Nanobody substitutions against a lipocalin-like domain from Bacillales

The target is a lipocalin-like domain-containing protein from Bacillales, and the sequence used here may be one domain of a longer protein. Lipocalins are typically small β-barrels, and many of them carry greasy small molecules.

Target sequence: MSNLKEQLIGTWALVNYQDEDENGNIFYPLGKDATGFIMYNPDGYMSAQLMQQGRSAYVSGDLHTGTKDEMAEAAHGYVAYSGKYELDEENSTVYHTMEVSMNPT

The site is formed largely by a run of strand residues, G10 to Q18 with E20, joined by I26, F37, I38 and Y40, and by a second strand segment around S92, T93, V94 and H96. Helix residues L4, Q7 and L8 lie at one edge. The surface is mostly nonpolar, with W12 prominent, while N16, Q18 and the acidic E20 make one end more polar.

The binder is a nanobody, a single antibody domain that makes its contacts here through three loops, CDR1, CDR2 and CDR3. Its residues are numbered sequentially along the chain, not by an antibody scheme.

Starting binder sequence: DVQLVESGGGSVQAGGSLRLSCAASGRGFLILKAAWFRQAPGKEREFVVAIIRNSGSASYADSVKGRFTISVDNAKDTVYLQMNSLKPEDTAVYYCAAEALRLSGLKIKDYWGLGTQVTVSS

Computed backbone of the complex, before any changes:
Amino acid sequence: MSNLKEQLIGTWALVNYQDEDENGNIFYPLGKDATGFIMYNPDGYMSAQLMQQGRSAYVSGDLHTGTKDEMAEAAHGYVAYSGKYELDEENSTVYHTMEVSMNPT
Amino acid sequence: DVQLVESGGGSVQAGGSLRLSCAASGRGFLILKAAWFRQAPGKEREFVVAIIRNSGSASYADSVKGRFTISVDNAKDTVYLQMNSLKPEDTAVYYCAAEALRLSGLKIKDYWGLGTQVTVSS
């Protein structure tokens, strides 16, 4: 278990994203075919971007010029945040701090 | 959860070769480290080899150095154990193990396969 940070560092391509409720049931917040990347840097920062497949493109083709409905669909199917991460090696747990996030919480 | 499925076991004459595969299935995990262990009848399970996925760094038990080689195919989420110059004392059930970060809850846990039988006859 030593050197867990070294094992974690790198870029990870994700095929899907699943989560677990308090009763242990598996669910898929972005659908079963979500894709994305999670990156862990040596400097103590991480970044994640997770995307639901099949989201509609903006008709304008300009990333700043979506209709209200297009922007809502885009946001609903996406998770993105970055910030510091910490390893608790005693409890084998990673903690993320959402310093910058598409998802206001 | 991660499911680990071993294959490639079987019977071979001493001096022969076998290649074991361990396929990881499931979603929402980062496989950090993979390993092979083995257990002969009436003996404790013993370490054979481990590999760190990102660095490719491998460590082998002394009893298999020079004869066994571990490798990883990241595109297929599969770990291989090439076993050459097999001896009767290599006869055992071989188990794949993985240390994985579970993205739900961000816990690092160990997972085990059910094992595959390797039999080396003299």
């Amino acid at each position: 278990m030593s050197n867990l940070k070294e094992q974690l560092i790198g870029t990870w391509a994700l095929v899907n994203y699943q989560d677990e409720d308090e009763n242990g049931n598996i669910f898929y917040p972005l659908g079963k075919d979500a894709t994305g990347f999670i990156m862990y840097n040596p400097d103590g920062y991480m970044s994640a971007q997770l995307m639901q497949q099949g989201r509609s493109a903006y008709v304008s083709g300009d990333l700043h010029t979506g209709t209200k409905d297009e922007m809502a669909e885009a946001a609903h199917g996406y998770v993105a945040y970055s910030g510091k991460y910490e390893l608790d090696e005693e409890n084998s747990t990673v903690y993320h701090t959402m310093e910058v996030s598409m998802n206001p919480t | 959860d991660v499911q680990l499925v071993e294959s490639g076991g079987g019977s071979v004459q001493a001096g022969g070769s076998l290649r074991l595969s361990c396929a990881a299935s499931g979603r929402g995990f980062l496989i950090l480290k993979a390993a092979w262990f083995r257990q002969a009848p009436g003996k404790e399970r013993e370490f054979v080899v481990a590999i760190i996925r990102n660095s490719g760094s491998a460590s082998y038990a002394d009893s298999v150095k020079g004869r066994f080689t571990i490798s990883v195919d990241n595109a297929k989420d599969t770990v291989y154990l090439q076993m050459n110059s097999l001896k009767p004392e290599d006869t055992a059930v071989y188990y794949c193990a993985a240390e994985a970060l579970r993205l739900s809850g961000l816990k690092i846990k160990d997972y085990w396969g059910l094992g595959t039988q390797v039999t080396v006859s003299s």

In the starting model, CDR1 residues L30 and L32 lie against the target's W12, and R27 lies near N16 and Q18. In CDR2, N54 hydrogen-bonds to the backbone of the target's I9 and touches W12. In CDR3, R102 forms a salt bridge with E20, L106 pairs backbone to backbone with V94, and I108 does the same with S92 while also touching L4. All structures and all changes in binding described here are computed, and none has been measured. The starting binder is the first incumbent, and each mutant is compared with the incumbent of its moment.

The first mutant carries L30->I in CDR1 and L106->I in CDR3, and it is predicted to bind far worse than the incumbent, which stays in place. The binder's L30 rests on the target's W12, and L106 on V94 and H96. With both isoleucines present, the model no longer places either residue dependably. Isoleucine is as greasy as leucine but branches closer to the backbone, so a poorer fit of shape is a plausible cause. The pair does not show which substitution matters more.

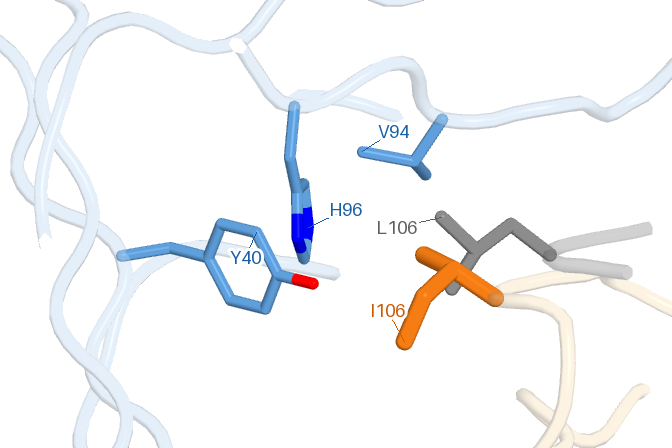
Close-up of L106->I, with the old side chain in gray, the new one in orange and the target's Y40, V94 and H96 in blue. Each close-up shows one of several predicted models, with close polar atoms joined by dashes; the text counts only contacts that most of the models share.

The next mutant has a single CDR1 substitution, G28->E. It scores far below the incumbent, which is kept. The binder's G28 has no side chain and only grazes the target's N16 and Q18. Glutamate brings both bulk and a negative charge to that close approach, and the model then loses any reliable position for the residue. Size, charge or both may be responsible.

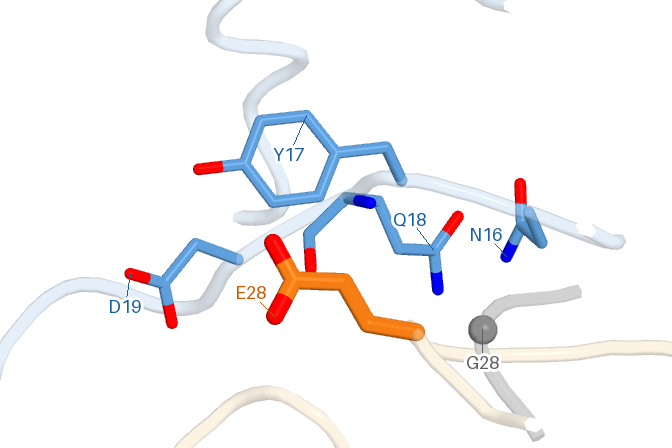
Close-up of G28->E beside the target's N16, Y17, Q18 and D19.

Another mutant combines N54->I in CDR2 with I108->L in CDR3. The modelled interaction gets much stronger, and this mutant becomes the incumbent. The binder's N54 gives up its hydrogen bond to the backbone of I9 and its contact with W12, and I54 instead lies against the target's T11 and A13. L108 keeps the backbone pairing with S92 and the contact with L4, but exchanges side-chain contact with S92 for contact with W12. The whole pose shifts: the binder's G26 and R27 gain backbone hydrogen bonds to N16, R27 pairs backbone to backbone with Q18, and R102 loses its salt bridge with E20. A greasier side chain at 54 probably suits this nonpolar patch, though the gain belongs to the pair.

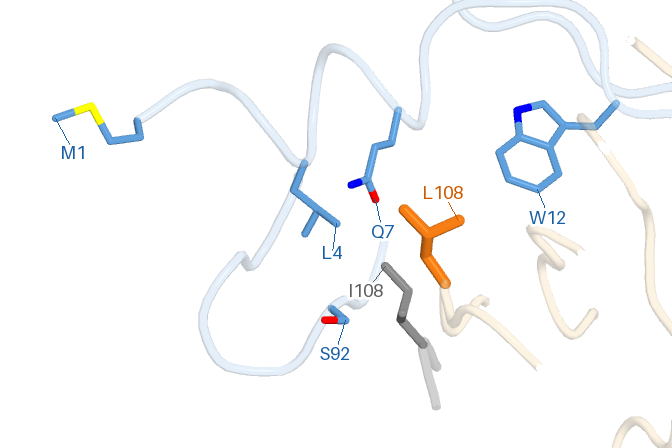
Close-up of I108->L with the target's M1, L4, Q7, W12 and S92.

L108->G, alone in CDR3, is predicted to bind far worse, and the incumbent is unchanged. In the incumbent, the binder's L108 covers the target's L4 and W12 while its backbone pairs with S92. Glycine removes the whole side chain, and the model offers no trustworthy placement for what remains. The likely reason is the lost greasy contact with L4 and W12.

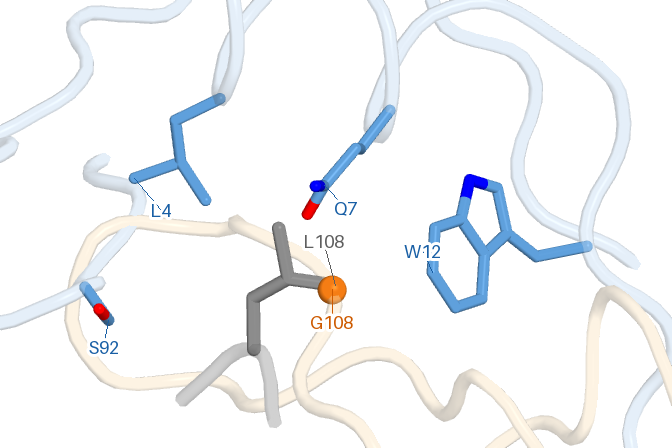
Close-up of L108->G, laid onto the earlier design's pose, with the target's L4, Q7, W12 and S92.

The same position is then given a long, charged side chain, L108->K. This mutant also scores far below the incumbent, which remains. The binder's lysine would have to sit where leucine meets the target's L4 and W12, and the model does not settle it there. Unlike glycine, lysine has plenty of length, so bulk alone does not appear to be enough; its positive charge is probably poorly suited to a greasy spot.

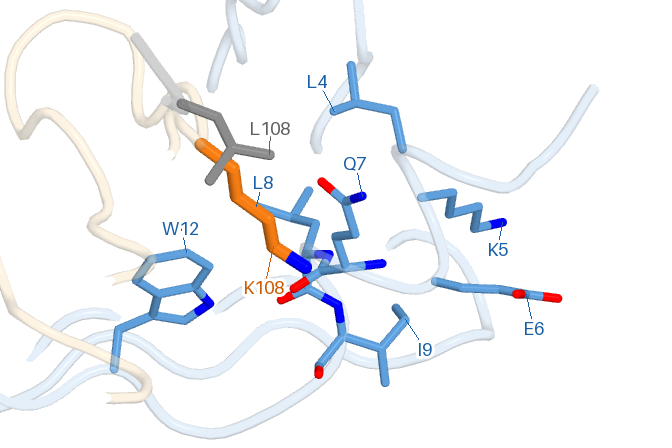
Close-up of L108->K, laid onto the earlier design's pose, with the target's L4, K5, E6, Q7, L8, I9 and W12.

I54->K in CDR2 and L101->D in CDR3 come together in one mutant, and the modelled interaction becomes much weaker. The incumbent stands. Before the change, the binder's I54 lies against the target's T11 and A13, and L101 against W12 and Y40. Afterwards neither new residue has a position that can be relied on. Both substitutions put a charge where a nonpolar side chain had been, which plausibly costs binding, but their separate shares are unknown.

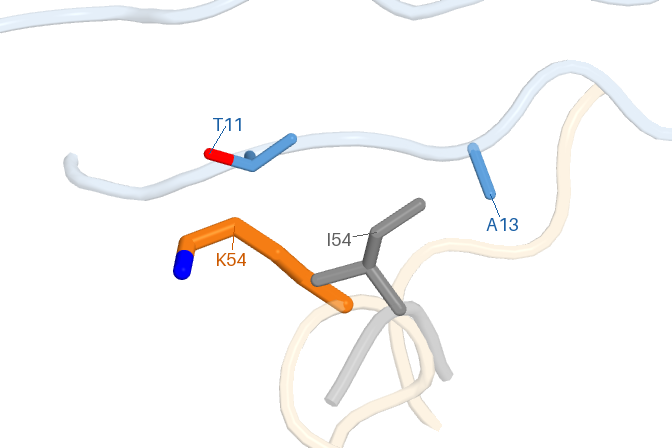
Close-up of I54->K, laid onto the earlier design's pose, with the target's T11 and A13.

A mutant with F29->M in CDR1 and R53->K in CDR2 is predicted to bind far worse, so the incumbent holds. The binder's F29 contacts the target's V15 and N16 through both its side chain and its backbone; M29 keeps only the V15 half of this. K53 still touches A13 and adds V15. Elsewhere, R27 loses its backbone hydrogen bonds to N16 and Q18, and I54 loses A13. Methionine lacks the broad aromatic ring of phenylalanine, which may explain the lost contact with N16, although R53->K could also contribute.

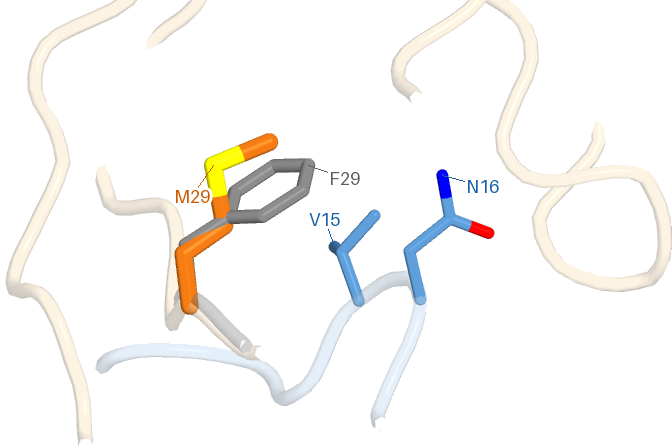
Close-up of F29->M with the target's V15 and N16.

F29->Y tests the same CDR1 position by itself, and it scores below the incumbent, by a plain rather than a large margin. The incumbent is retained. The binder's Y29 keeps every listed contact with the target's V15 and N16, backbone and side chain alike. The one recorded loss is next door, where R27 no longer pairs backbone to backbone with Q18. Tyrosine differs from phenylalanine only by a polar hydroxyl, so that group is presumably the source of the trouble, but the contacts do not show how.

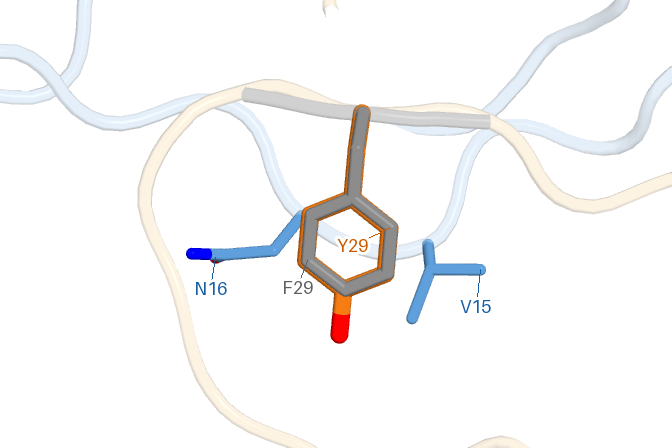
Close-up of F29->Y with the target's V15 and N16.

Two CDR3 leucines change in the next mutant, L101->V and L106->I, and predicted binding falls far below that of the incumbent, which is carried forward. The binder's L101 normally meets the target's W12 and Y40, while L106 meets V94 and H96 and pairs with the V94 backbone. Neither replacement is placed with any certainty. Both remain greasy, so polarity is not the problem; valine is smaller and isoleucine is shaped differently, and either could fill its space less well.

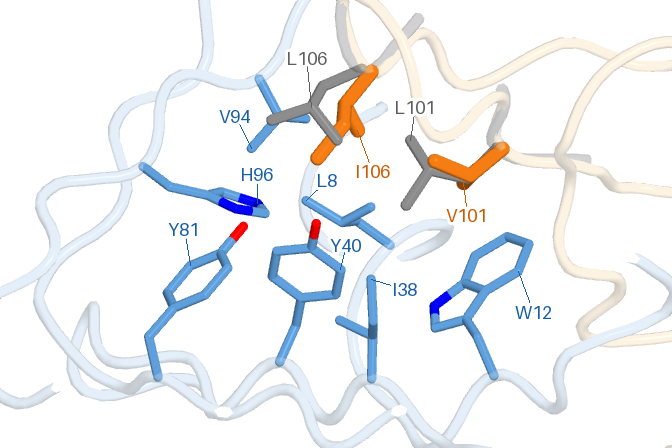
Close-up of L106->I and L101->V with the target's L8, W12, I38, Y40, Y81, V94 and H96.

R102->S, a single CDR3 substitution, scores above the incumbent and replaces it. The binder's R102 has had no lasting contact with the target since the pose shifted, and S102 has none either. The only listed change is that the binder's E99 no longer rests on the target's W12. The contacts therefore do not explain the improvement. One possibility is that a large charged side chain with no partner is a burden that small serine avoids.

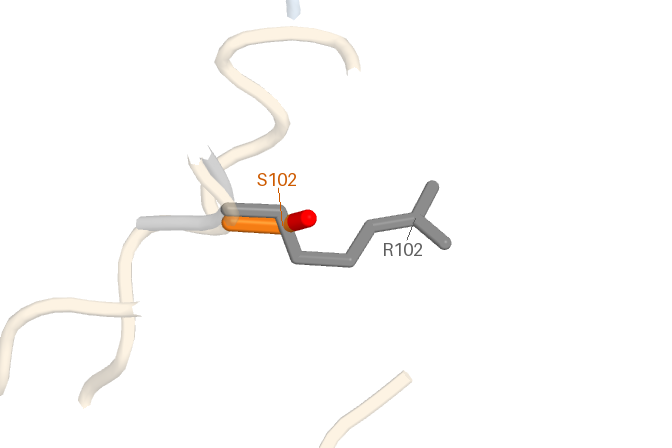
Close-up of R102->S, where no target residue is close enough to be drawn.

Three substitutions arrive together in I54->V, E99->R and G105->F, the first in CDR2 and the others in CDR3. The mutant is predicted to bind better and becomes the new incumbent. The binder's V54 keeps all the contacts of I54, with the target's T11, A13 and F37. R99 lies firmly against Q7 and W12, which E99 merely grazed, and F105 makes only slight contact with T93 and V94. L108 also picks up Q7, while R53 lets go of A13. The clearest gain is around R99, whose longer side chain offers more surface to W12, but the credit cannot be divided among the three.

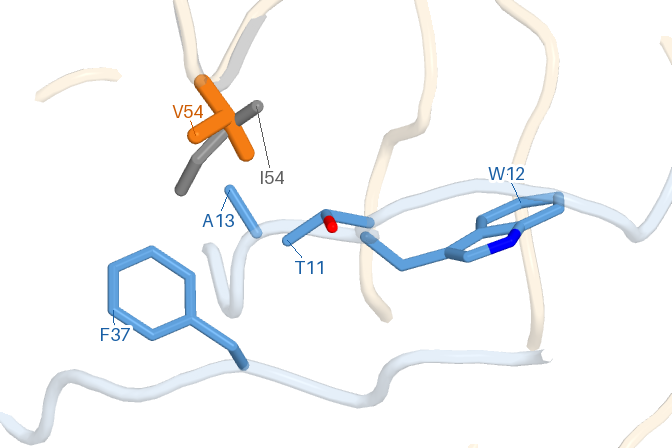
Close-up of I54->V with the target's T11, W12, A13 and F37.

A100->D, on its own in CDR3, makes the modelled interaction much weaker, and the incumbent stays. The binder's A100 only grazes the target's W12, and D100 does exactly the same, so the listed contacts do not account for so large a drop. A plausible reading is that a negative charge is unwelcome beside the large aromatic face of W12.

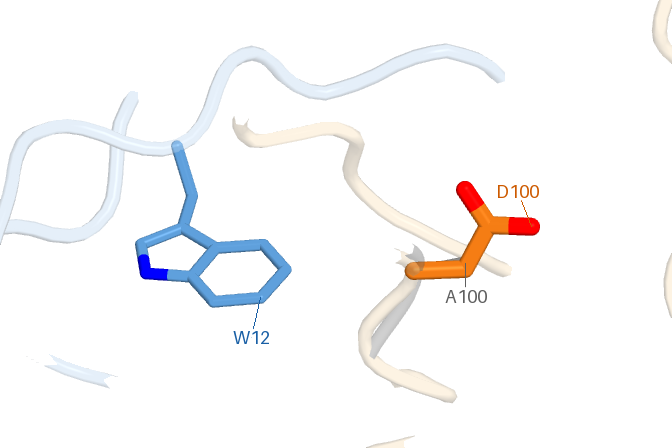
Close-up of A100->D with the target's W12.

The mutant with G26->D in CDR1 and both R99->Q and L101->Q in CDR3 scores far below the incumbent, which is not replaced. In the incumbent, the binder's G26 gives a backbone hydrogen bond to the target's N16, R99 covers Q7 and W12, and L101 meets W12 and Y40. None of the three new residues finds a reliable place. Glutamine at 101 puts a polar group where a greasy one had been, a likely cost, but the other two changes may share the blame.

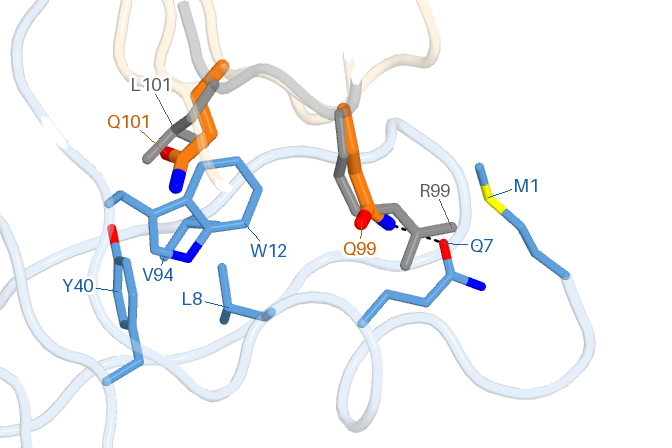
Close-up of L101->Q and R99->Q with the target's M1, Q7, L8, W12, Y40 and V94.

G26->K in CDR1 is paired with L101->Y in CDR3, and the result is predicted to bind far worse. The incumbent continues. Tyrosine is aromatic and might seem a natural neighbor for the target's W12 and Y40, which the binder's L101 touches, yet the model cannot place it convincingly, nor K26 beside N16. Tyrosine is considerably larger than leucine, so crowding is one possible cause; the lysine at 26 is another.

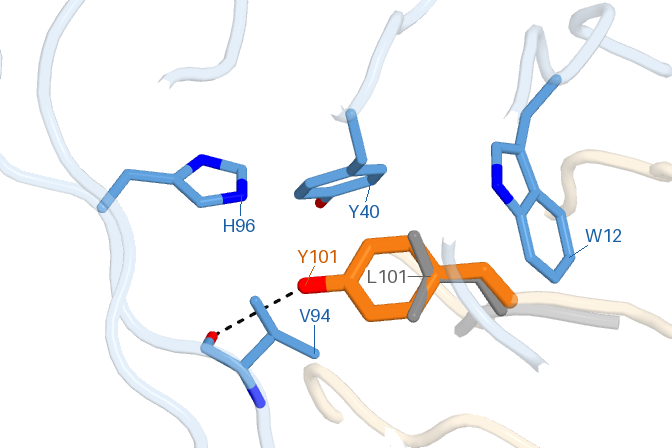
Close-up of L101->Y with the target's W12, Y40, V94 and H96.

A triple mutant carries R27->V and L32->F in CDR1 with A100->P in CDR3. Its predicted binding is far weaker, and the incumbent remains. The binder's R27 has backbone hydrogen bonds to the target's N16 and Q18, side-chain contact with Q18 and a salt bridge with E20; L32 touches G10 and W12; A100 grazes W12. All three replacements lose any dependable position. Valine cannot form the salt bridge with E20, which may matter, but the three effects cannot be separated.

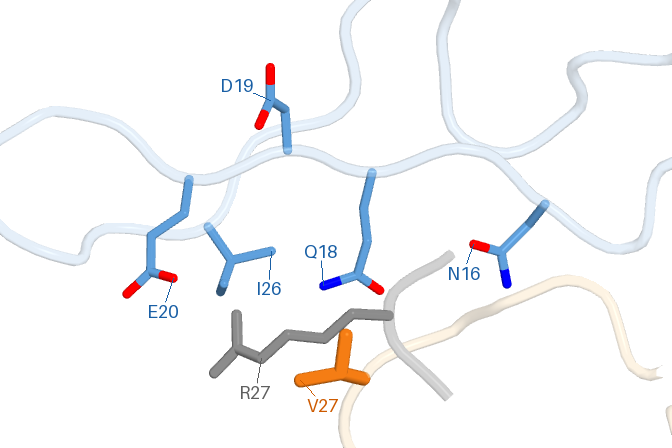
Close-up of R27->V with the target's N16, Q18, D19, E20 and I26.

L30->F in CDR1 and L108->R in CDR3 make up the next mutant, which scores far below the incumbent and is set aside. The binder's F30 keeps L30's contacts with the target's W12, A13, L14 and I38 and adds F37 and L50. R108 keeps L4, Q7, W12 and the backbone pairing with S92, gains a hydrogen bond to Q7, and loses L8. On contacts alone this looks like an improvement, so the list does not explain the result. A positive charge in the greasy space that leucine filled is a reasonable suspect, as with lysine there, though F30 is not cleared.

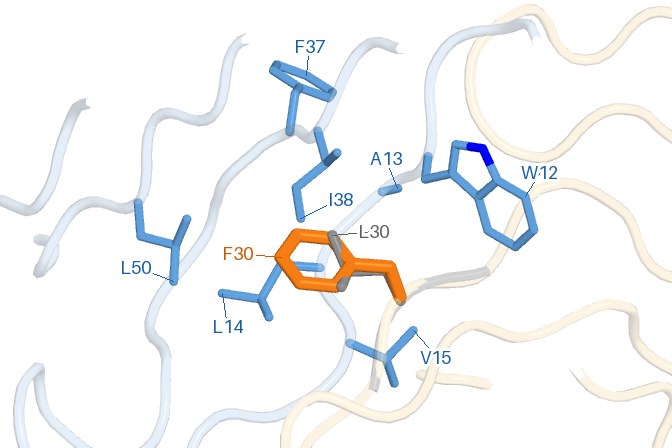
Close-up of L30->F with the target's W12, A13, L14, V15, F37, I38 and L50.

R27->Y, alone in CDR1, is predicted to bind about as well as the incumbent, which therefore keeps its place. The binder's Y27 gives up the backbone hydrogen bond to the target's N16 and the salt bridge with E20. In exchange it makes a hydrogen bond to E20 and touches D19 and I26, while holding on to Q18 and its backbone pairing. An uncharged side chain that can still hydrogen-bond to E20 seems to be a fair substitute for arginine.

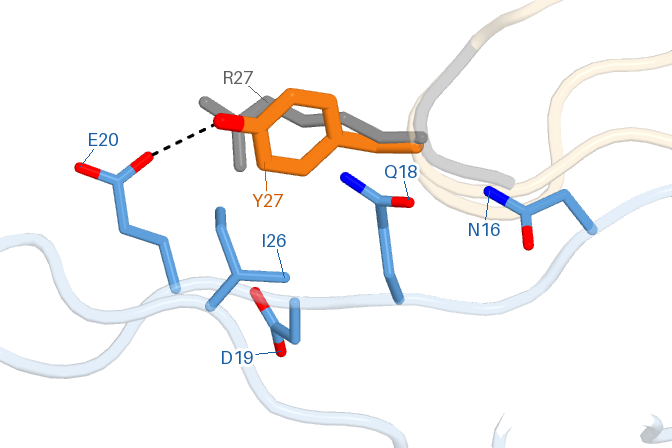
Close-up of R27->Y with the target's N16, Q18, D19, E20 and I26.

R27->E in CDR1 and L106->V in CDR3 share one mutant, and it is predicted to bind worse than the incumbent, which is kept. The binder's E27 retains the backbone hydrogen bonds to the target's N16 and Q18, but its negative charge now sits close to that of E20. V106 still pairs with V94 but no longer reaches H96. Repulsion between like charges and a shorter greasy side chain are both plausible costs, and the pair leaves their shares open.

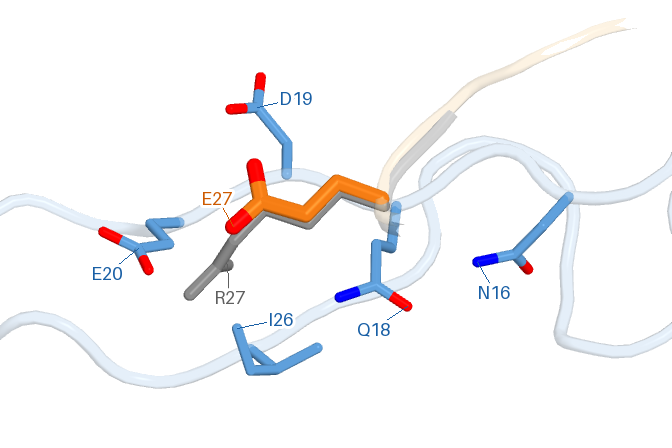
Close-up of R27->E with the target's N16, Q18, D19, E20 and I26.

The overall best design is the incumbent set by the I54->V, E99->R and G105->F mutant. It differs from the starting binder at five positions, N54->V, E99->R, R102->S, G105->F and I108->L, and is predicted to bind far better.

Final binder sequence: DVQLVESGGGSVQAGGSLRLSCAASGRGFLILKAAWFRQAPGKEREFVVAIIRVSGSASYADSVKGRFTISVDNAKDTVYLQMNSLKPEDTAVYYCAARALSLSFLKLKDYWGLGTQVTVSS

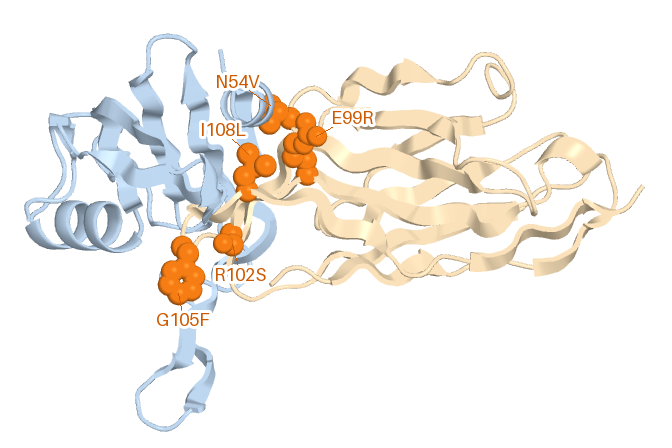
The whole final complex, with the target in pale blue, the binder in pale orange and the side chains that differ from the start as orange spheres.

Taken together, the predictions favor a binder that covers the W12 region with well-fitted greasy side chains and keeps its charge for the polar edge. Position 108 is the clearest case: leucine reaches the target's L4, Q7, L8 and W12, glycine and lysine each fail alone, and arginine fails in company. Leucine is also favored at 101, against W12 and Y40, and at 106, against V94 and H96. Every replacement tried at these two positions loses ground, but always alongside another change, so the evidence is softer. The same caution applies to L30 and L32.

Position 54 favors a branched, nonpolar residue against T11, A13 and F37; isoleucine and valine both appear in improved designs, while lysine appears in a poor one, always with partners. Position 29 favors phenylalanine, since even the added hydroxyl of tyrosine costs something. At 27, facing E20, arginine and tyrosine are predicted to serve about equally, whereas a negative charge is best avoided. Arginine at 99 is promising against Q7 and W12 but is never tested alone, and neither is phenylalanine at 105, which makes little contact.

Where the binder's backbone comes close, small residues look safest: glutamate at 28 and aspartate at 100 are each strongly disfavored, and changes at G26 appear only in failing combinations. Finally, serine at 102 shows that a position without target contact can still matter. The main things to avoid are charge in the greasy center, bulk at the close approaches, and the assumption that more listed contacts mean stronger predicted binding.